Designing a minibinder against regulator of microtubule dynamics protein 1-like

The target was regulator of microtubule dynamics protein 1-like from Aculeata, possibly a single domain of it. Its site was largely helical, running from K114 to Y151 with Y77 and K78 alongside, and mixed hydrophobic side chains with lysines. No experiments were used, so all structures and binding effects are computational predictions.

Target sequence: MLTTKLCTISSFTAMGIWGLTKKRGDNEAIITTKEVLIAKADALYEQEQYQEIHDPLINYKDSGDIEIIWRLCRAMYKLSKIVSEVDGKKLIFEAYDLILEALEIKEDNWAPHKWASILLNSKTLYEGVKAQIKESYNIKKHMLVYFMIIY

Starting binder, 72 residues: PRLWRELRRLPLLLRRMFRFLDEFAENAEELDDDDEEAFQYYWNGWLYDFENNFPGFNDDDIEPLRRRRRAA

Here is the predicted structure of the unmutated complex.
Amino acid sequence: MLTTKLCTISSFTAMGIWGLTKKRGDNEAIITTKEVLIAKADALYEQEQYQEIHDPLINYKDSGDIEIIWRLCRAMYKLSKIVSEVDGKKLIFEAYDLILEALEIKEDNWAPHKWASILLNSKTLYEGVKAQIKESYNIKKHMLVYFMIIY
Amino acid sequence: PRLWRELRRLPLLLRRMFRFLDEFAENAEELDDDDEEAFQYYWNGWLYDFENNFPGFNDDDIEPLRRRRRAA
Repeated sequence: MLTTKLCTISSFTAMGIWGLTKKRGDNEAIITTKEVLIAKADALYEQEQYQEIHDPLINYKDSGDIEIIWRLCRAMYKLSKIVSEVDGKKLIFEAYDLILEALEIKEDNWAPHKWASILLNSKTLYEGVKAQIKESYNIKKHMLVYFMIIY
Repeated sequence: PRLWRELRRLPLLLRRMFRFLDEFAENAEELDDDDEEAFQYYWNGWLYDFENNFPGFNDDDIEPLRRRRRAA
């Protein structure tokens, strides 16, 4: 199923990066802070601990690293559902700006397209259903790119 | 590469959802409150499934799409 493939792909990517950077002997110390942050963020997401993802990763929002940025945006989306309406709106609008930056860095990655469609939809909910319908073409474009990469 | 050709490779439900979206976008100025309510109900439910990687994808996901317009 798509859900199983996406979970497997995410887990495999994190496990693969971790395993590939672990070399024989004493090279374990060269495993970057990035790989540690990503592995922890994925584990915390499975535990629904979204604040614990957001607080470390927000410090890297300007890093230019799409793997960090889209995970941050995903956490901000989830947080927006459980904070005040004012704070949730701020999270959604900021996350959308961040995901667009990730797409400018690398347009052919599936994750920024998935989260761009979700965040744009959420953003338009604050603007009203007419805005949501007007933005629907852009939402569809992101979803289609996601499916072409995954499916 | 034509976007339309790539759409043919998607499952039928996904194609119907994209067609549903196109119909609302093409008629955006003619939508009444019932149409907007139907759009909100079916589209947001669909986006929730998309967010969660379609954990319950089955024929039940099709029924709400078939009633998207003036069923309510």

The starting binder engaged the site mainly through its second and third helices. Every substitution below was made in the binder.

The first mutant was L65I, at a loop leucine with no persistent target contact. Predicted affinity improved greatly over the start, and this became the working design. I65 made no lasting contact either, but the pose shifted: binder E6 and L10 reached target L144, and binder R9 reached target F147, while some helix 2 packing was lost. The benefit seemed indirect.

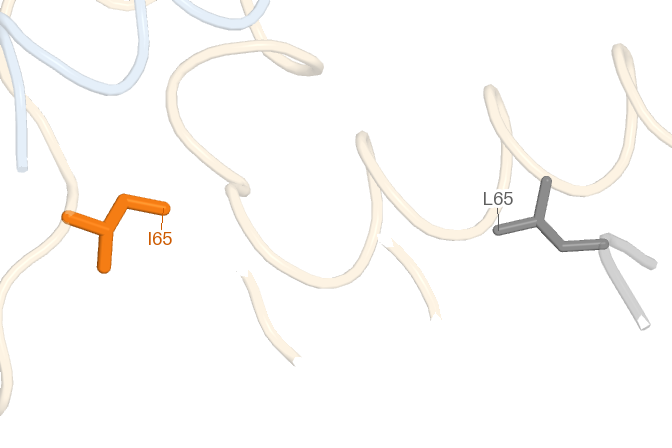
L65I, with the old binder laid onto the new pose and no target residue close enough to draw; close-ups show old side chains in gray, new ones in orange and target residues in blue. The close-ups each come from a single predicted structure, whose polar contacts are dashed; some don't hold up in repeat predictions, and the text doesn't count them.

W43M replaced a helix 3 tryptophan that hydrogen-bonded to target N121 and packed against Q132, S136, I139 and K140. The prediction was for binding to drop sharply. Methionine kept part of the packing but lost N121 and K140, and the pose moved. The indole's breadth and its NH donor probably both mattered.

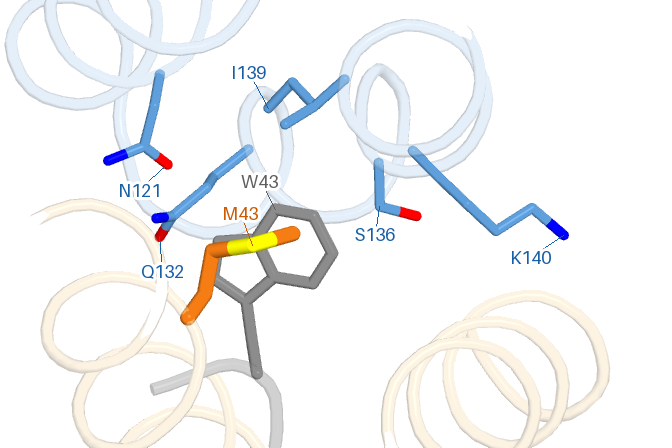
W43M with target N121, Q132, S136, I139 and K140.

E36K and I62R came together. In helix 3, E36 had lain against target V129, K130 and I133, forming a salt bridge with K130; loop residue I62 had no regular partner. Relative to the working design, computed affinity was much lower. In a shifted pose, K36 kept only I133 and R62 found nothing. Placing a positive charge near K130 was a plausible cause, though neither change was tested alone.

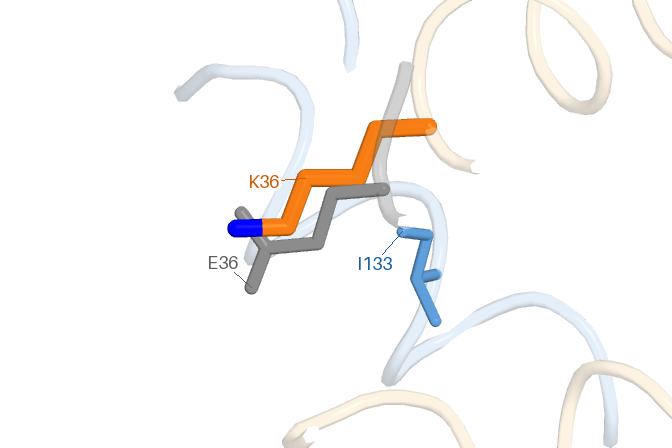
E36K with target I133, the old binder laid onto the new pose.

F57I was paired with I62Y in the binder's loop after helix 3. Unlike I62, F57 was well engaged, packing on target K114, I118, M143 and Y146, with backbone hydrogen bonds to K114 and Y146. Carrying both, the modelled complex appeared far less stable. The binder moved, and neither new residue held a contact. Losing the ring may have unseated the loop, but I62Y could also have contributed.

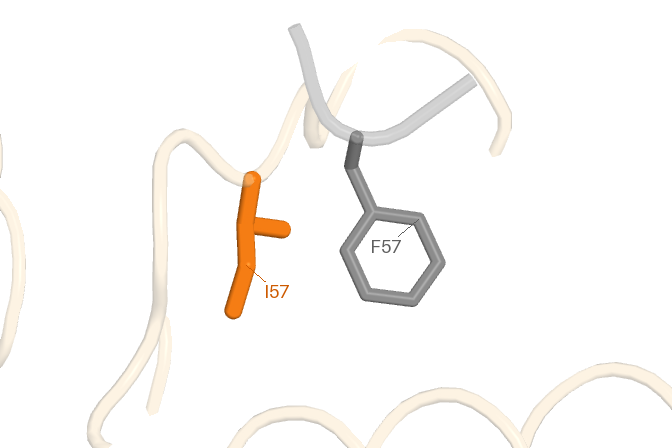
F57I, with the old binder laid onto the new pose and no target residue near enough to show.

P64E changed a loop proline that had no settled contact with the target. Predicted affinity fell well below that of the working design. Glutamate gained no partner, and a change of pose took binder E6 and R9 off target L144 and F147. Proline may have restrained the loop, but no local contact explained the result.

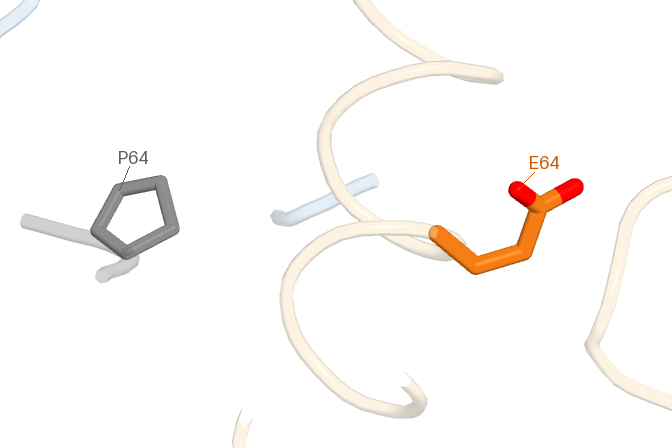
P64E, with the old binder laid onto the new pose and no target residue in drawing range.

F18L and F54T replaced phenylalanines: F18 in helix 2 had rested on target K140, and loop residue F54 on target F147 and Y151. The call was for much weaker predicted binding. L18 still met K140, while T54, in an altered pose, hydrogen-bonded to target K114 and touched Y146. Lost aromatic packing at 54 was a possible cause, which the pair could not establish.

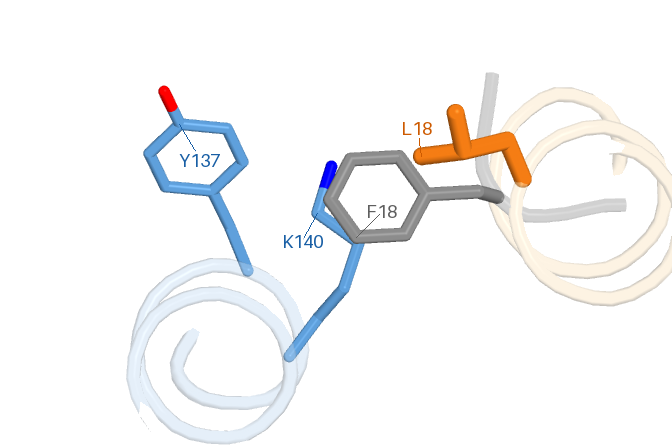
F18L with target Y137 and K140.

F54V changed only the ring that lay against target F147 and Y151. Computed affinity was greatly lowered. Valine made no consistent contact, and binder L3 and E6 lost target L144. A short, branched side chain probably could not span the aromatic surface.

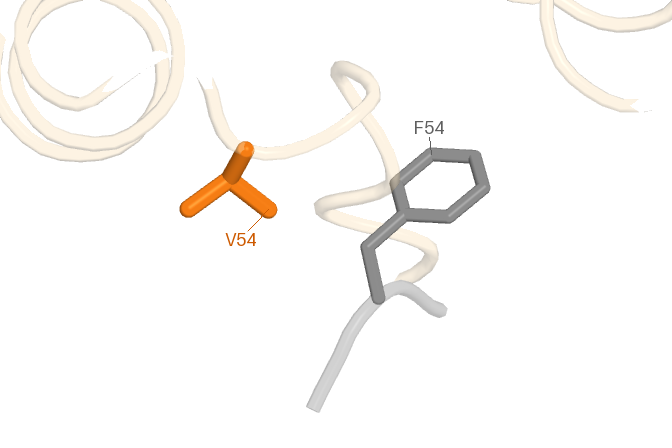
F54V, with the old binder laid onto the new pose and no target residue close enough to draw.

D60A and I62L were both loop substitutions. D60 had formed a salt bridge with target K114, hydrogen-bonded to Y45 and packed on Y45 and W115; I62 had no fixed partner. With these, the complex was predicted to be much less stable. No reliable pose emerged. Alanine could supply neither the charge nor the side-chain hydrogen bond, a likely cost that could not be separated from I62L.

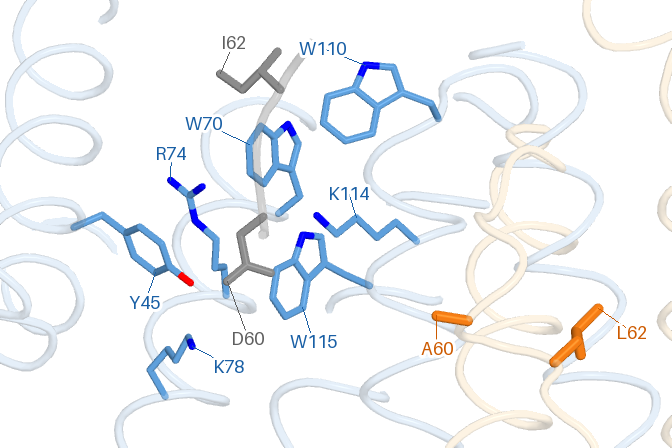
D60A and I62L laid onto the earlier pose, with target Y45, W70, R74, K78, W110, K114 and W115.

F18G removed the helix 2 side chain that leaned on target K140. Predicted affinity was about the same, and the working design kept F18. Glycine only grazed K140, and binder E6 and R9 lost some packing. The ring seemed dispensable here, which made F54T the stronger suspect in the earlier pair.

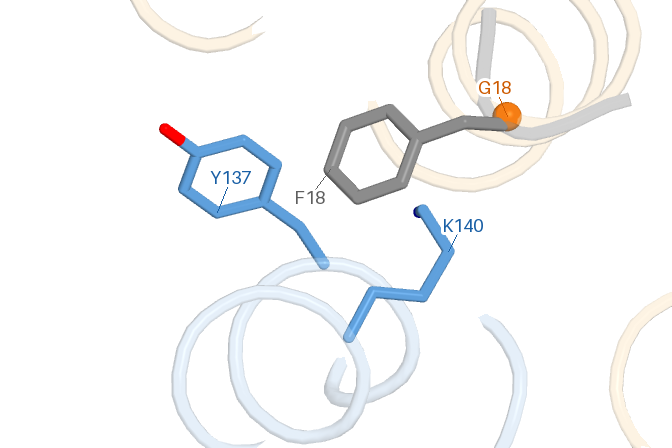
F18G with target Y137 and K140.

F54Y added a hydroxyl to the loop ring that met target F147 and Y151. Binding was predicted to be far weaker. The mutant could not be placed with confidence, so contacts offered no explanation. Taken with valine, this suggested that the position needed phenylalanine's particular size and nonpolar character.

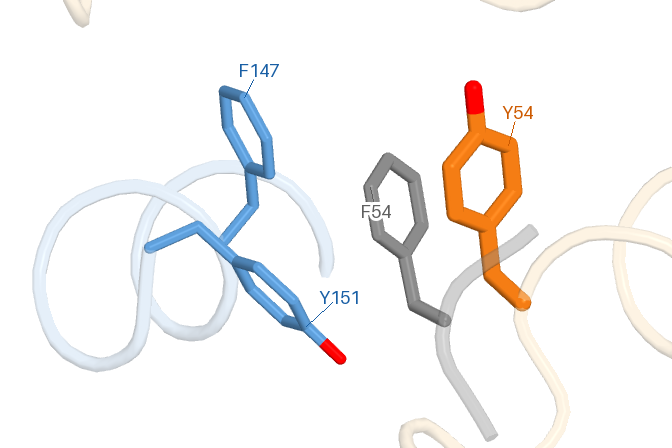
F54Y laid onto the earlier pose, with target F147 and Y151.

F50Y and F54L altered the helix 3 ring on target M143 and the loop ring on target F147 and Y151. Against the working design, modelled affinity was markedly reduced. Again there was no trustworthy pose. The result fitted a preference for phenylalanine at 54, but left the effect of F50Y unknown.

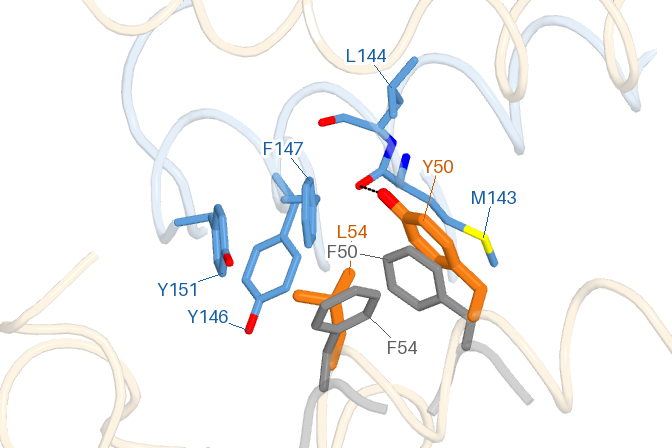
F54L and F50Y with target M143, L144, Y146, F147 and Y151.

E6M came with N44R. In helix 1, E6 had packed on target L144 and M148, while N44 in helix 3 had no sustained contact. The modelled complex appeared more stable, and both substitutions entered the working design. M6 kept those partners and added target V145, and binder F50 gained target F147; R44 made no lasting contact. Methionine plausibly suited this hydrophobic patch better than a carboxylate, though its share of the gain was not isolated.

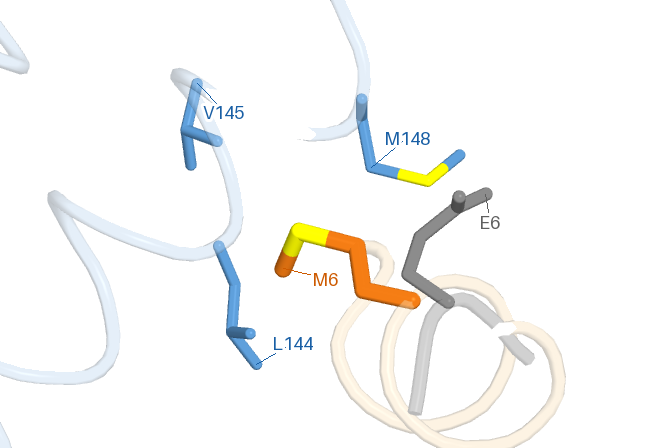
E6M with target L144, V145 and M148.

L10K was combined with L13F. L10, in the loop after helix 1, had packed on target L144 and F147, whereas L13 in helix 2 had no regular partner. Predicted affinity diminished steeply from the new working design. Neither replacement engaged the target, and binder M6 lost target L144 and V145. A charge beside that nonpolar patch was a likely cause, although L13F might have contributed.

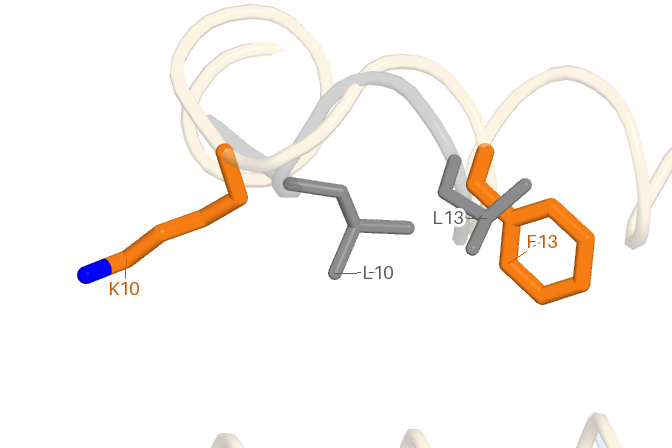
L10K and L13F, with the old binder laid onto the new pose and no target residue near enough to show.

G56D put a side chain on a loop glycine whose backbone hydrogen-bonded to target Y146. The computed call was a large drop in binding. No dependable pose was found. Glycine allows backbone angles that other residues disfavor, and the loop may have needed that freedom to lie against Y146.

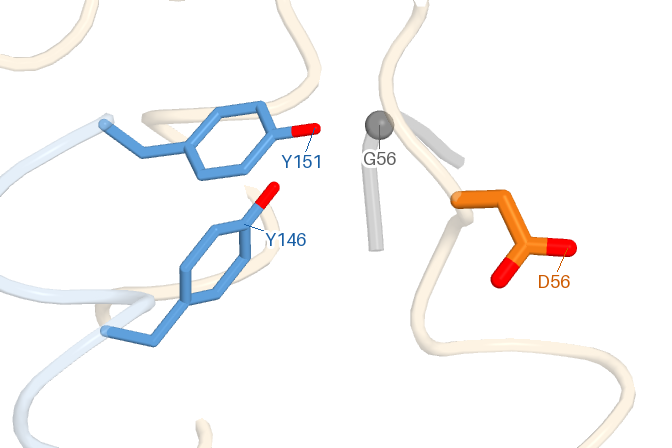
G56D laid onto the earlier pose, with target Y146 and Y151.

L10K was then made alone, removing the leucine on target L144 and F147. Predicted affinity was far below that of the working design. K10 held no contact, and binder L3, M6 and R9 each lost packing. The lysine was thus sufficient for a loss without L13F, probably because leucine helped seat helix 1 on the hydrophobic patch.

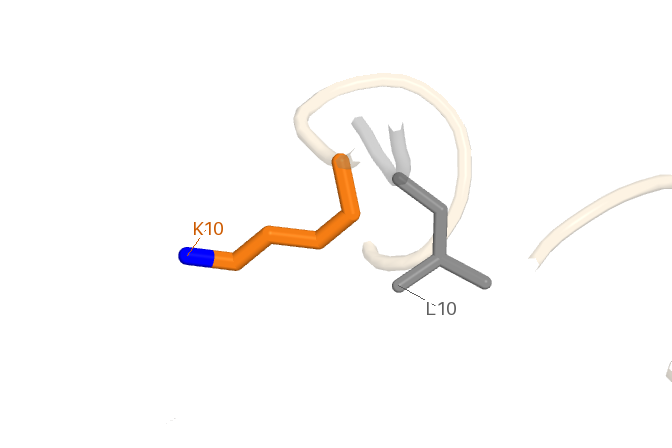
L10K, with the old binder laid onto the new pose and no target residue in drawing range.

L10K and G56D together changed the leucine on target L144 and F147 and the glycine bonded to target Y146. The resulting complex appeared much less stable in the prediction. It had no convincing pose, and nothing suggested that either substitution offset the other.

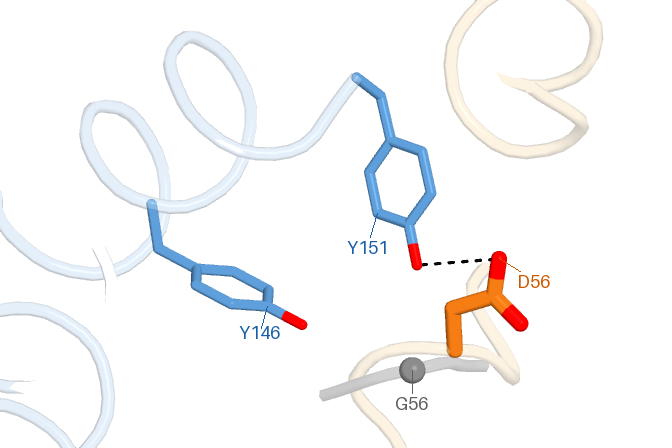
G56D with target Y146 and Y151.

E29D and G56D shortened a helix 2 glutamate that packed and paired with target K134, and replaced the glycine at target Y146. Predicted affinity again diminished greatly. D29 kept the salt bridge but lost the packing. In a shifted pose, D56 left Y146, formed salt bridges with target R74 and K114, and lay against W70, W110 and W115. These new contacts apparently did not make up for the original arrangement.

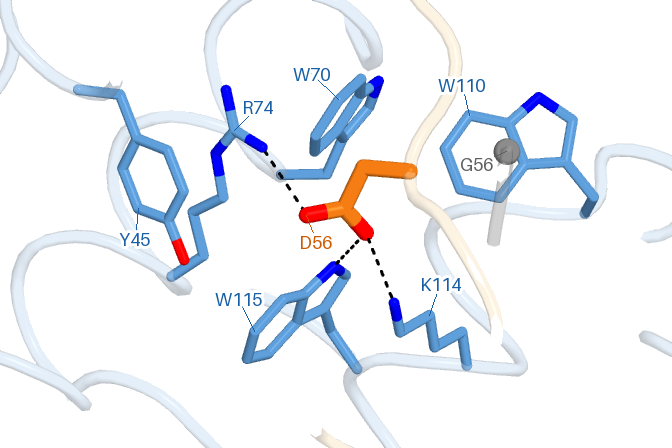
G56D with target Y45, W70, R74, W110, K114 and W115, the old binder laid onto the new pose.

The best design overall carried E6M, N44R and L65I. It was predicted to bind far better than the start, with a confidently modelled interface.

Final sequence: PRLWRMLRRLPLLLRRMFRFLDEFAENAEELDDDDEEAFQYYWRGWLYDFENNFPGFNDDDIEPIRRRRRAA

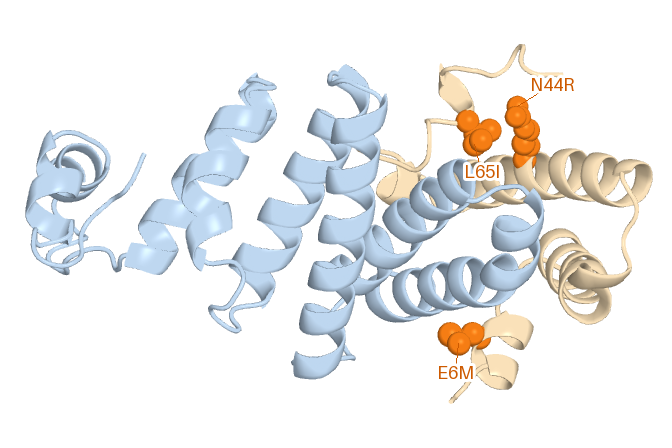
The final complex, with the target in pale blue, the binder in pale orange and side chains that differ from the start as orange spheres.

The predictions favored nonpolar coverage of the target's L144, V145, F147, M148 and Y151, supplied by binder L10, F54 and, less certainly, M6. They also favored tryptophan at binder position 43, bonding to target N121 while covering Q132, S136, I139 and K140, and glycine at 56 against target Y146. Binder F50 and F57 packed on target M143, and acidic binder residues paired with target K114, K130, K134 and K140, but none of these binder residues was tested alone. Binder F18 appeared to contribute little.

The changes to avoid, by these predictions, were lysine at binder position 10, methionine at 43, aspartate at 56 and any of the tested replacements for F54, even tyrosine. Residues away from the interface also counted: the models preferred proline to glutamate at binder position 64 and isoleucine to leucine at 65, possibly through their influence on the pose.